# Antibody Fv designs against excinuclease ABC subunit C

The target is excinuclease ABC subunit C from Candidatus Giovannonibacteria, or possibly one domain of it: MYFVYVLQSQKDGIIHIGSTGNVEKRLLAHNAGKVSYTKHKKPWQLIYREEVRDKHRAFSLERFYKTPQGQSILKKKIESKSQA

The starting Fv: VH: QVQLQQSGDDLVKPGASVKLSCKASGYTSNSYTMDWIKQRPGQGLEWIGRINLRNGNTYYNEIFKGKATLTVDISSSTAYIQLSSLSSEDSAVYFCARDDAFIPGLAYWGQGTSVTVSS VL: DIQMTQSPASLSASVGETVTITCRTSGDIDNGLAWYQQKQGKSPQLLVYNADTLADGVPSRFSGSGSVTQYTLKISSLQPEDFGNYYCQHHYDLLSTFGGGTKVEIK

Modelled complex:
Amino acid sequence: MYFVYVLQSQKDGIIHIGSTGNVEKRLLAHNAGKVSYTKHKKPWQLIYREEVRDKHRAFSLERFYKTPQGQSILKKKIESKSQA
Amino acid sequence: QVQLQQSGDDLVKPGASVKLSCKASGYTSNSYTMDWIKQRPGQGLEWIGRINLRNGNTYYNEIFKGKATLTVDISSSTAYIQLSSLSSEDSAVYFCARDDAFIPGLAYWGQGTSVTVSS
Amino acid sequence: DIQMTQSPASLSASVGETVTITCRTSGDIDNGLAWYQQKQGKSPQLLVYNADTLADGVPSRFSGSGSVTQYTLKISSLQPEDFGNYYCQHHYDLLSTFGGGTKVEIK
């Protein structure tokens, strides 16, 4: 069981998209400064996650969400969740 | 879509101050910041600084400390830059620009405001 | 403080050629690099972000690459509309700097 997750920097509002088998543990690593490309913009808030059946599908979905088309779809998913 | 509307061009005298505005409208973005960029005639882009539109926190290029002051009116989504003690070297086009939250790069640019400092 | 060196300062090339512009940084910027095109009298336009991701609507003849301290913008099959100035920009710890720029002239 894997997840695609979305974090928002509380410093500047920039989005980070990742994939992991354990969202709670990964979020703690980001906020502890253990991930080099996110450490400078901590603290991070989890704003979205999506369950995916395996690691390869999670990685493929993460890559898709980083494309312009995927970002458009992801924005709508995040907005729908926050309004519900 | 997102639109950054900058204030009109200014002609000012040496030693004066000027305050330029940049109003965000249209599509809402989750990004919290606005950047300011200077470009003198025939020259490259110089990053002046960044302001957090939610809390007013500022980050400056060291060269522009004491020259530029960034502020924001949060309620109107309007950012400002004040340039003090103007000299001919301050004659330039000043741009505002901002990220989309999903695009860590300056995806949206204002049209630029030309400031001319003349005697 | 991260310094940026962009090269070349100018280049001249024929339509159909491939050109390469390089930015070198004084420290690791963790792929926090963007590329911009600016045509005379216009605002800059984002071409590439995160070092290698093409912005929406940018032609596929543009590509970004690199990591750590060296980054490259490649323009394959140069077109007449590609004339203009190009700038790299880094993001590091909420500060930023632009490269010195590259003027691309079409014969």

Numbering is sequential along each chain. Antibody residues are marked heavy-chain or light-chain, and their contact partners belong to the target. All structures and binding effects here are inferred by computation, not observed.

In the starting model, heavy-chain CDR-H3 lies against a target strand, with A101 hydrogen-bonded backbone to backbone with target I15. Heavy-chain F102 sits between that strand and the target helix carrying Q71, L74 and K75, while heavy-chain D100 forms a salt bridge with K75. CDR-H1 and CDR-H2 meet the target's Q10–D12 loop, and CDR-L3 reaches a second loop at H40. Each design is made from the best so far, called the reference, and compared with it.

1. The first design combines heavy-chain F102Y and P104I with light-chain L54Y. The phenylalanine packs against target I15, I17, Q71, L74 and K75, the proline grazes I14, and the leucine has no steady contact. If these substitutions are made, binding is likely to be poorer, so the reference stays. The antibody cannot be placed reliably. A hydroxyl may be unwelcome in the largely nonpolar pocket, but no substitution is isolated.

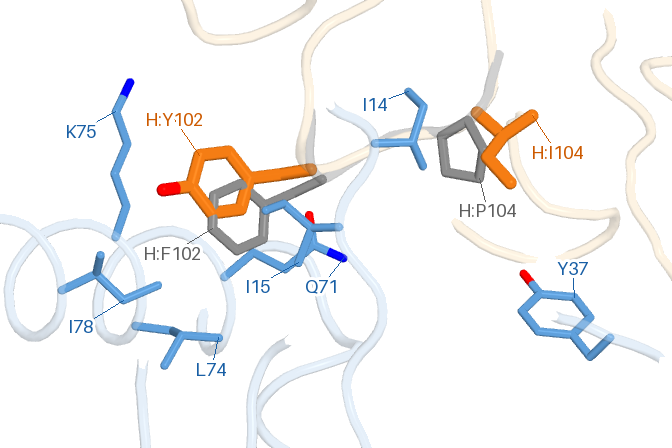
Heavy-chain F102Y and P104I, with old side chains gray, new ones orange, and target residues including I14, I15, L74 and K75 blue. Dashes in these pictures mark polar contacts in a single prediction; the discussion ignores those that don't recur across predictions.

2. Light-chain D93S replaces a CDR-L3 aspartate that just reaches target H40. Its predicted effect is to strengthen binding, and it is carried forward. The serine packs against H40. Light-chain H91 gains a backbone hydrogen bond to K41, light-chain D30 meets S36, and heavy-chain Y27 bonds to E79, although light-chain Y92 loses its hydrogen bond to H40. A small, neutral residue probably lets the two loops settle together.

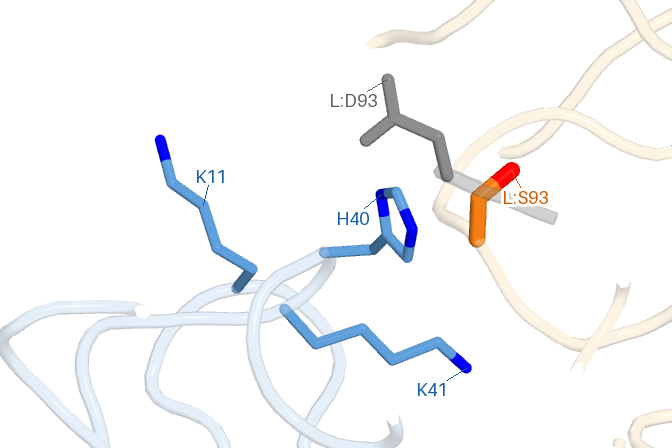
Light-chain D93S beside target K11, H40 and K41.

3. Heavy-chain T33M changes a CDR-H1 threonine resting against target D12. On this prediction, it would make binding stronger, and it joins the reference. The methionine still rests on D12, perhaps fitting it better with a longer, flexible side chain. The gain comes despite the loss of the heavy-chain D100 salt bridge and of hydrogen bonds from heavy-chain Y27 to E79 and heavy-chain Y32 to Q8.

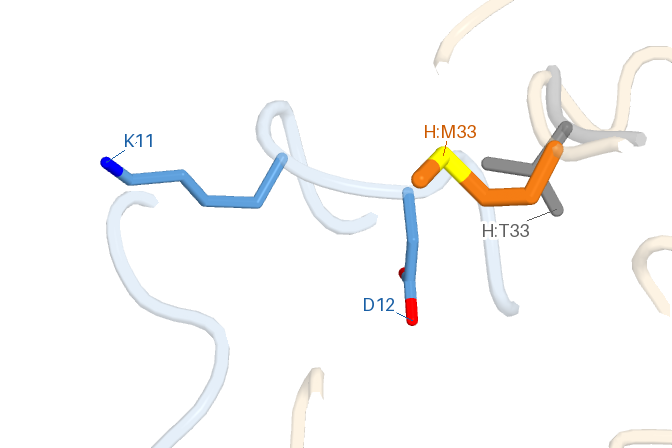
Heavy-chain T33M beside target K11 and D12.

4. Light-chain Y49Q alters a framework tyrosine that brushes target Q71. If it is made, binding is likely to be much poorer, so the tyrosine stays. Glutamine brushes Q71 too, and the heavy-chain D100 salt bridge returns, leaving the loss unexplained by contacts. The ring may support the neighboring antibody loops.

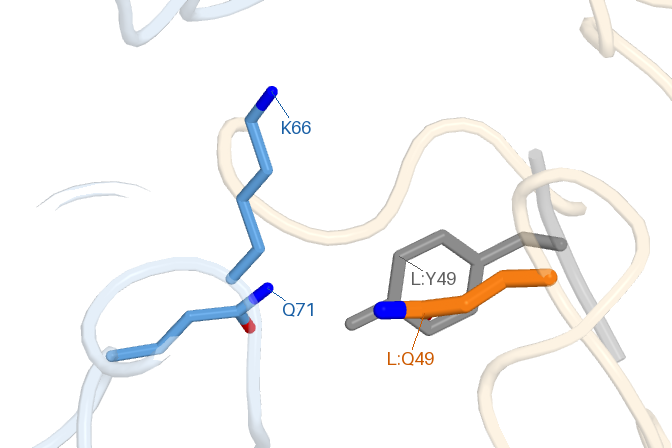
Light-chain Y49Q with target K66 and Q71.

5. This design joins heavy-chain Y32L and R50F with light-chain Y92F. Heavy-chain Y32 lies across target Q8, Q10, D12 and G13 and bonds to the D12 backbone. The arginine sits near like-charged K41, and the light-chain tyrosine leans on H40. What the combination does to modelled binding is weaken it greatly, and it is dropped. No dependable arrangement emerges. Losing the ring at heavy-chain 32 may outweigh any relief of charge repulsion, though the effects cannot be separated.

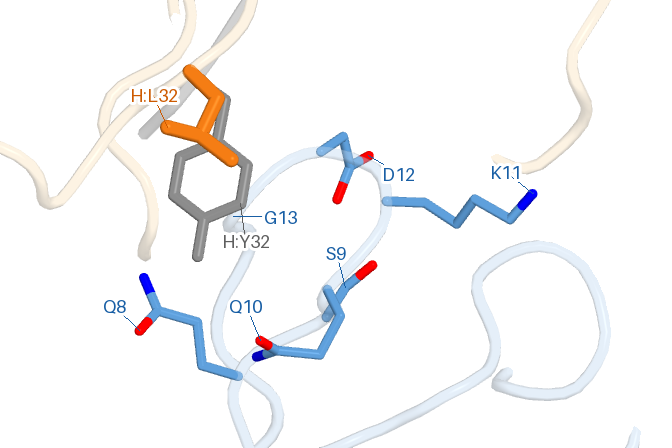
Heavy-chain Y32L, laid onto the earlier design's pose, with target Q8 through G13.

6. Light-chain T53I changes a CDR-L2 threonine with no consistent target contact. On this prediction, it would make binding essentially no different, and the reference stands. Isoleucine skims K66 and the heavy-chain D100 salt bridge reappears. The position seems too peripheral for extra nonpolar surface to matter.

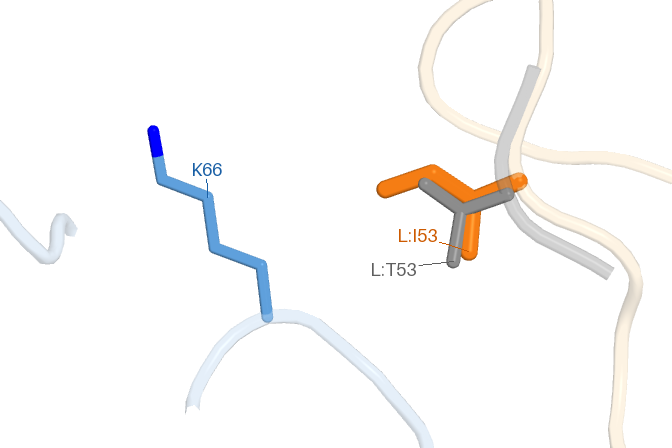
Light-chain T53I with target K66.

7. Heavy-chain Y32P replaces the tyrosine that covers the target's Q8–G13 stretch and bonds to the D12 backbone. With this substitution, binding is likely to be poorer, and it is not kept. Proline retains only packing against D12, and heavy-chain N30 loses its backbone hydrogen bond to Q8. Proline has neither a broad aromatic face nor a backbone NH, and both absences plausibly contribute.

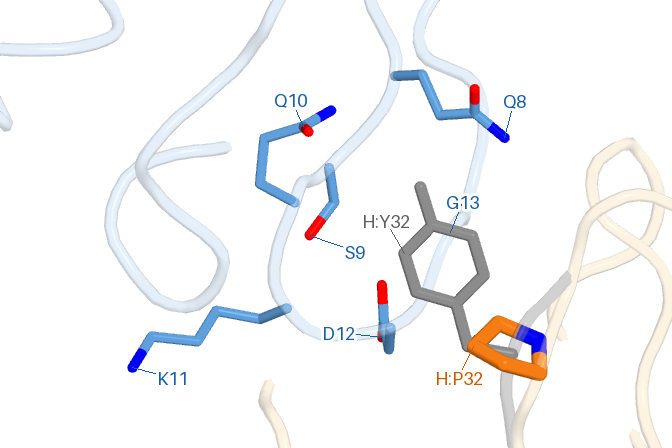
Heavy-chain Y32P with target Q8 through G13.

8. Heavy-chain S29F enlarges a CDR-H1 serine in glancing contact with target K75. Its computed effect is to weaken binding, so serine stays. The ring packs against K75, I78 and E79 on the helix, and the heavy-chain D100 salt bridge returns. These added contacts do not explain the result, though the bulk may strain CDR-H1 or shield charged groups from water.

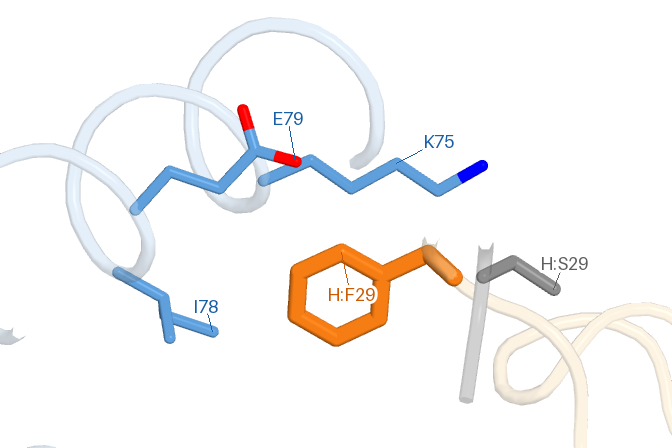
Heavy-chain S29F with target K75, I78 and E79.

9. Heavy-chain S29Q and N30Y come with light-chain H91S. The original serine grazes target K75, while the asparagine and histidine make backbone hydrogen bonds to Q8 and K41, respectively. On this prediction, the set would make binding much weaker, and it is discarded. The glutamine just reaches Q8 and the tyrosine keeps the Q8 bond, but the K41 bond disappears, as does light-chain D30's packing against S36. Heavy-chain D100 regains its salt bridge and heavy-chain F102 adds a backbone bond to Q71. A loosened light-chain grip is a possible cause, although nothing isolates it.

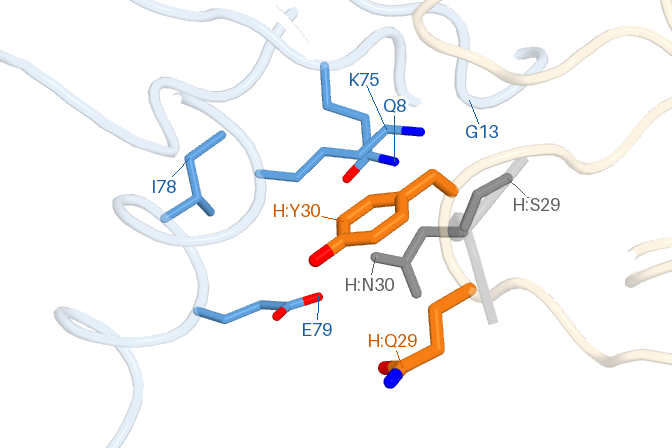
Heavy-chain N30Y and S29Q with target Q8, G13, K75, I78 and E79.

10. Light-chain S93Y puts a large ring in place of the serine nestled against target H40. If it is made, binding is likely to be far poorer, so serine is retained. Tyrosine still contacts H40, and the heavy-chain D100 salt bridge returns. However, light-chain H91 loses its K41 bond, and light-chain D30 loses its bond and packing with S36. Since serine also outperforms aspartate here, close approach probably needs a small, neutral residue.

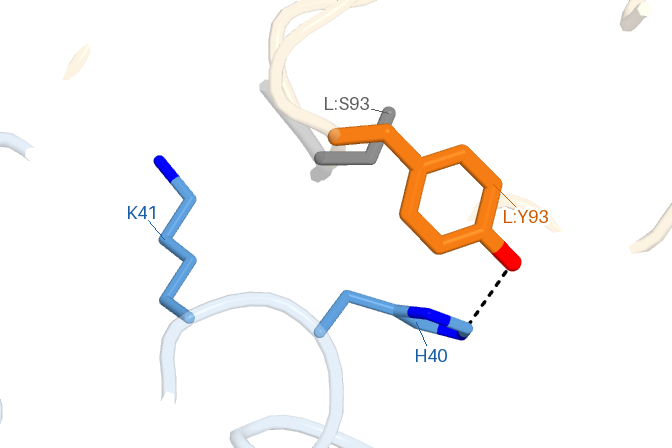
Light-chain S93Y with target H40 and K41.

11. This design combines heavy-chain F102W with light-chain D30N and Y92F. Heavy-chain F102 contacts target I15, Q71, L74 and K75. The aspartate bonds to S36 and lies against S36 and Y37, and the tyrosine rests on H40. What these substitutions do to predicted binding is strengthen it, and all three enter the reference. Tryptophan keeps the pocket contacts and reaches I78, asparagine keeps only Y37, and the light-chain phenylalanine stays on H40. A fuller pocket, a removed charge or a less polar ring could each help, and this design alone cannot distinguish them.

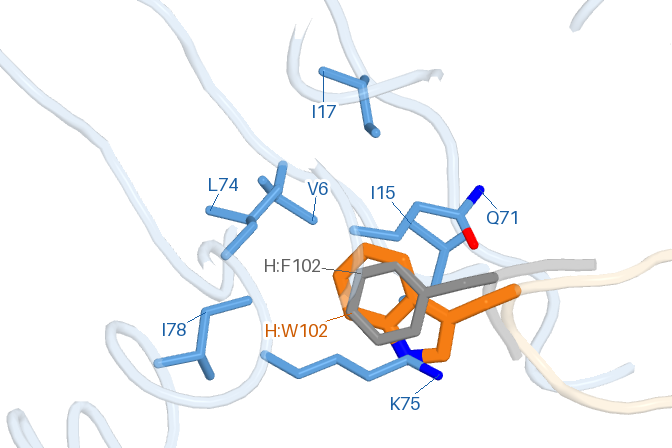
Heavy-chain F102W among target V6, I15, I17, Q71, L74, K75 and I78.

12. Heavy-chain Y59G removes a CDR-H2 side chain that only brushes target K11. On this prediction, it would make binding much weaker, and the reference is unchanged. Glycine makes no steady contact, but so slight a lost touch hardly explains the drop. The ring may brace the binding surface, and glycine may loosen the backbone.

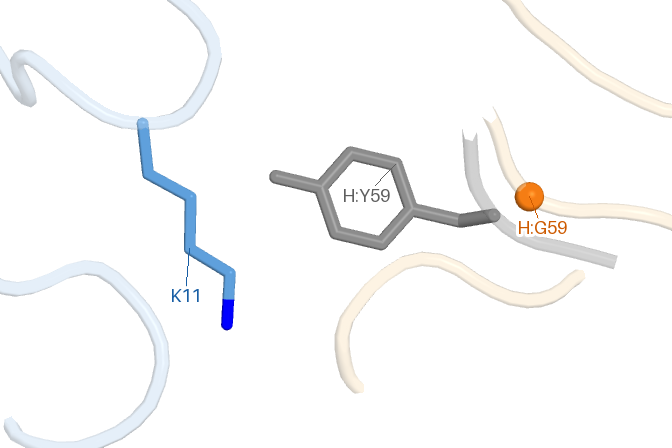
Heavy-chain Y59G with target K11.

13. Heavy-chain S31E changes a CDR-H1 serine lightly touching target D12. If it is made, binding is likely to be poorer, and it is set aside. Glutamate finds no lasting partner, while neighboring heavy-chain Y32 loses its Q10 packing and its backbone bond with D12. Repulsion from acidic D12 may shift the loop.

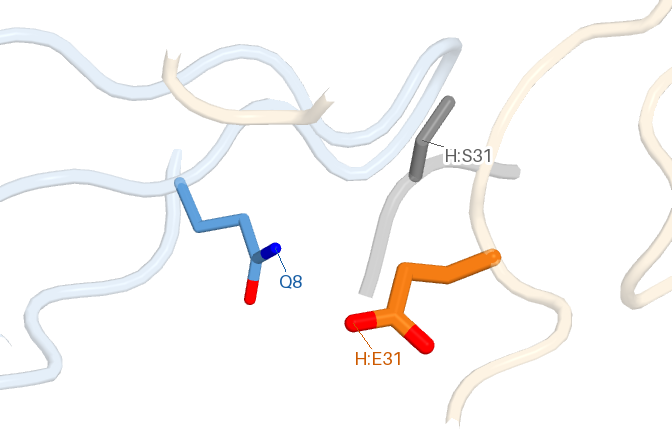
Heavy-chain S31E with target Q8, the old binder laid onto the new pose.

14. Heavy-chain W102F reverts the tryptophan lying against target I15, Q71, L74, K75 and I78. Its expected effect is to leave binding about as it is, and the reference keeps tryptophan. Phenylalanine trades I78 for I17, and light-chain Y49 gains a hydrogen bond to Q71. Either ring appears to suit the pocket, which suggests that design 11 owes its gain mainly to one or both light-chain substitutions.

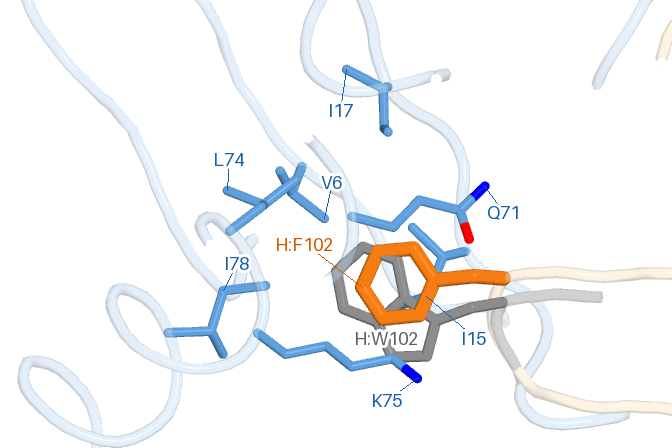
Heavy-chain W102F among target V6, I15, I17, Q71, L74, K75 and I78.

15. Heavy-chain N52S shortens a CDR-H2 asparagine hydrogen-bonded to the backbone of target K11. On this prediction, it would make little difference to binding, and asparagine stays. Serine has no steady target contact. The lost bond may be worth little more than the bonds to water that replace it.

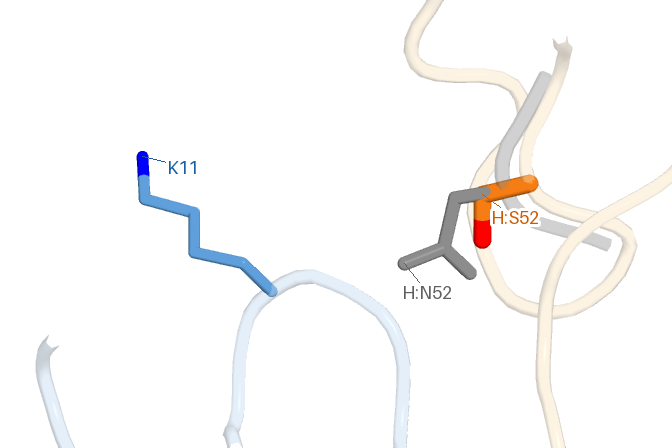
Heavy-chain N52S with target K11.

The best overall is design 11, carrying heavy-chain T33M and F102W and light-chain D30N, Y92F and D93S. It is predicted to bind far better than the starting Fv, with moderate confidence in the modelled interface.

Its sequence: VH: QVQLQQSGDDLVKPGASVKLSCKASGYTSNSYMMDWIKQRPGQGLEWIGRINLRNGNTYYNEIFKGKATLTVDISSSTAYIQLSSLSSEDSAVYFCARDDAWIPGLAYWGQGTSVTVSS VL: DIQMTQSPASLSASVGETVTITCRTSGDINNGLAWYQQKQGKSPQLLVYNADTLADGVPSRFSGSGSVTQYTLKISSLQPEDFGNYYCQHHFSLLSTFGGGTKVEIK

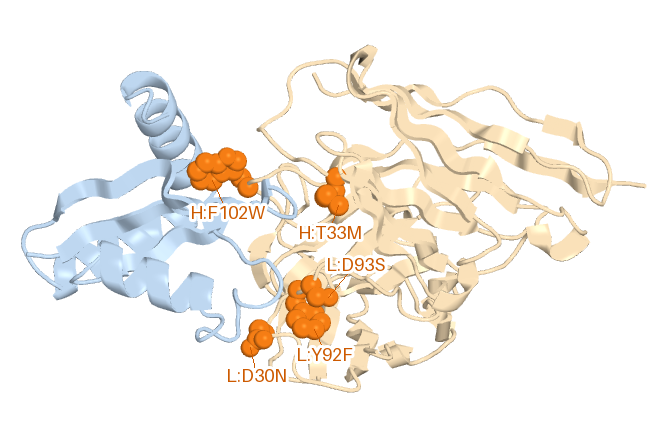
The final complex, with the target pale blue, the antibody pale orange, and side chains that differ from the start as orange spheres.

The predictions favor phenylalanine or tryptophan at heavy-chain 102, between the target's strand and helix. Alongside it, heavy-chain A101 pairs with the I15 backbone, and heavy-chain D99 and P104 rest on I14. At the target's D12 loop, they favor heavy-chain tyrosine at 32 and methionine at 33, with serine kept at 29 and 31. At target S36–K41, they favor a small, neutral light-chain 93, an intact backbone bond from light-chain H91 to K41, and light-chain N30 and F92 taken together.

The predictions argue against bulk at heavy-chain 29 or light-chain 93, glutamate at heavy-chain 31 and proline at heavy-chain 32. Light-chain Y49 and heavy-chain Y59 are best kept despite their slight contacts. The heavy-chain N52 hydrogen bond appears dispensable, as does the heavy-chain D100 salt bridge to K75, which returns in several designs without any predicted gain.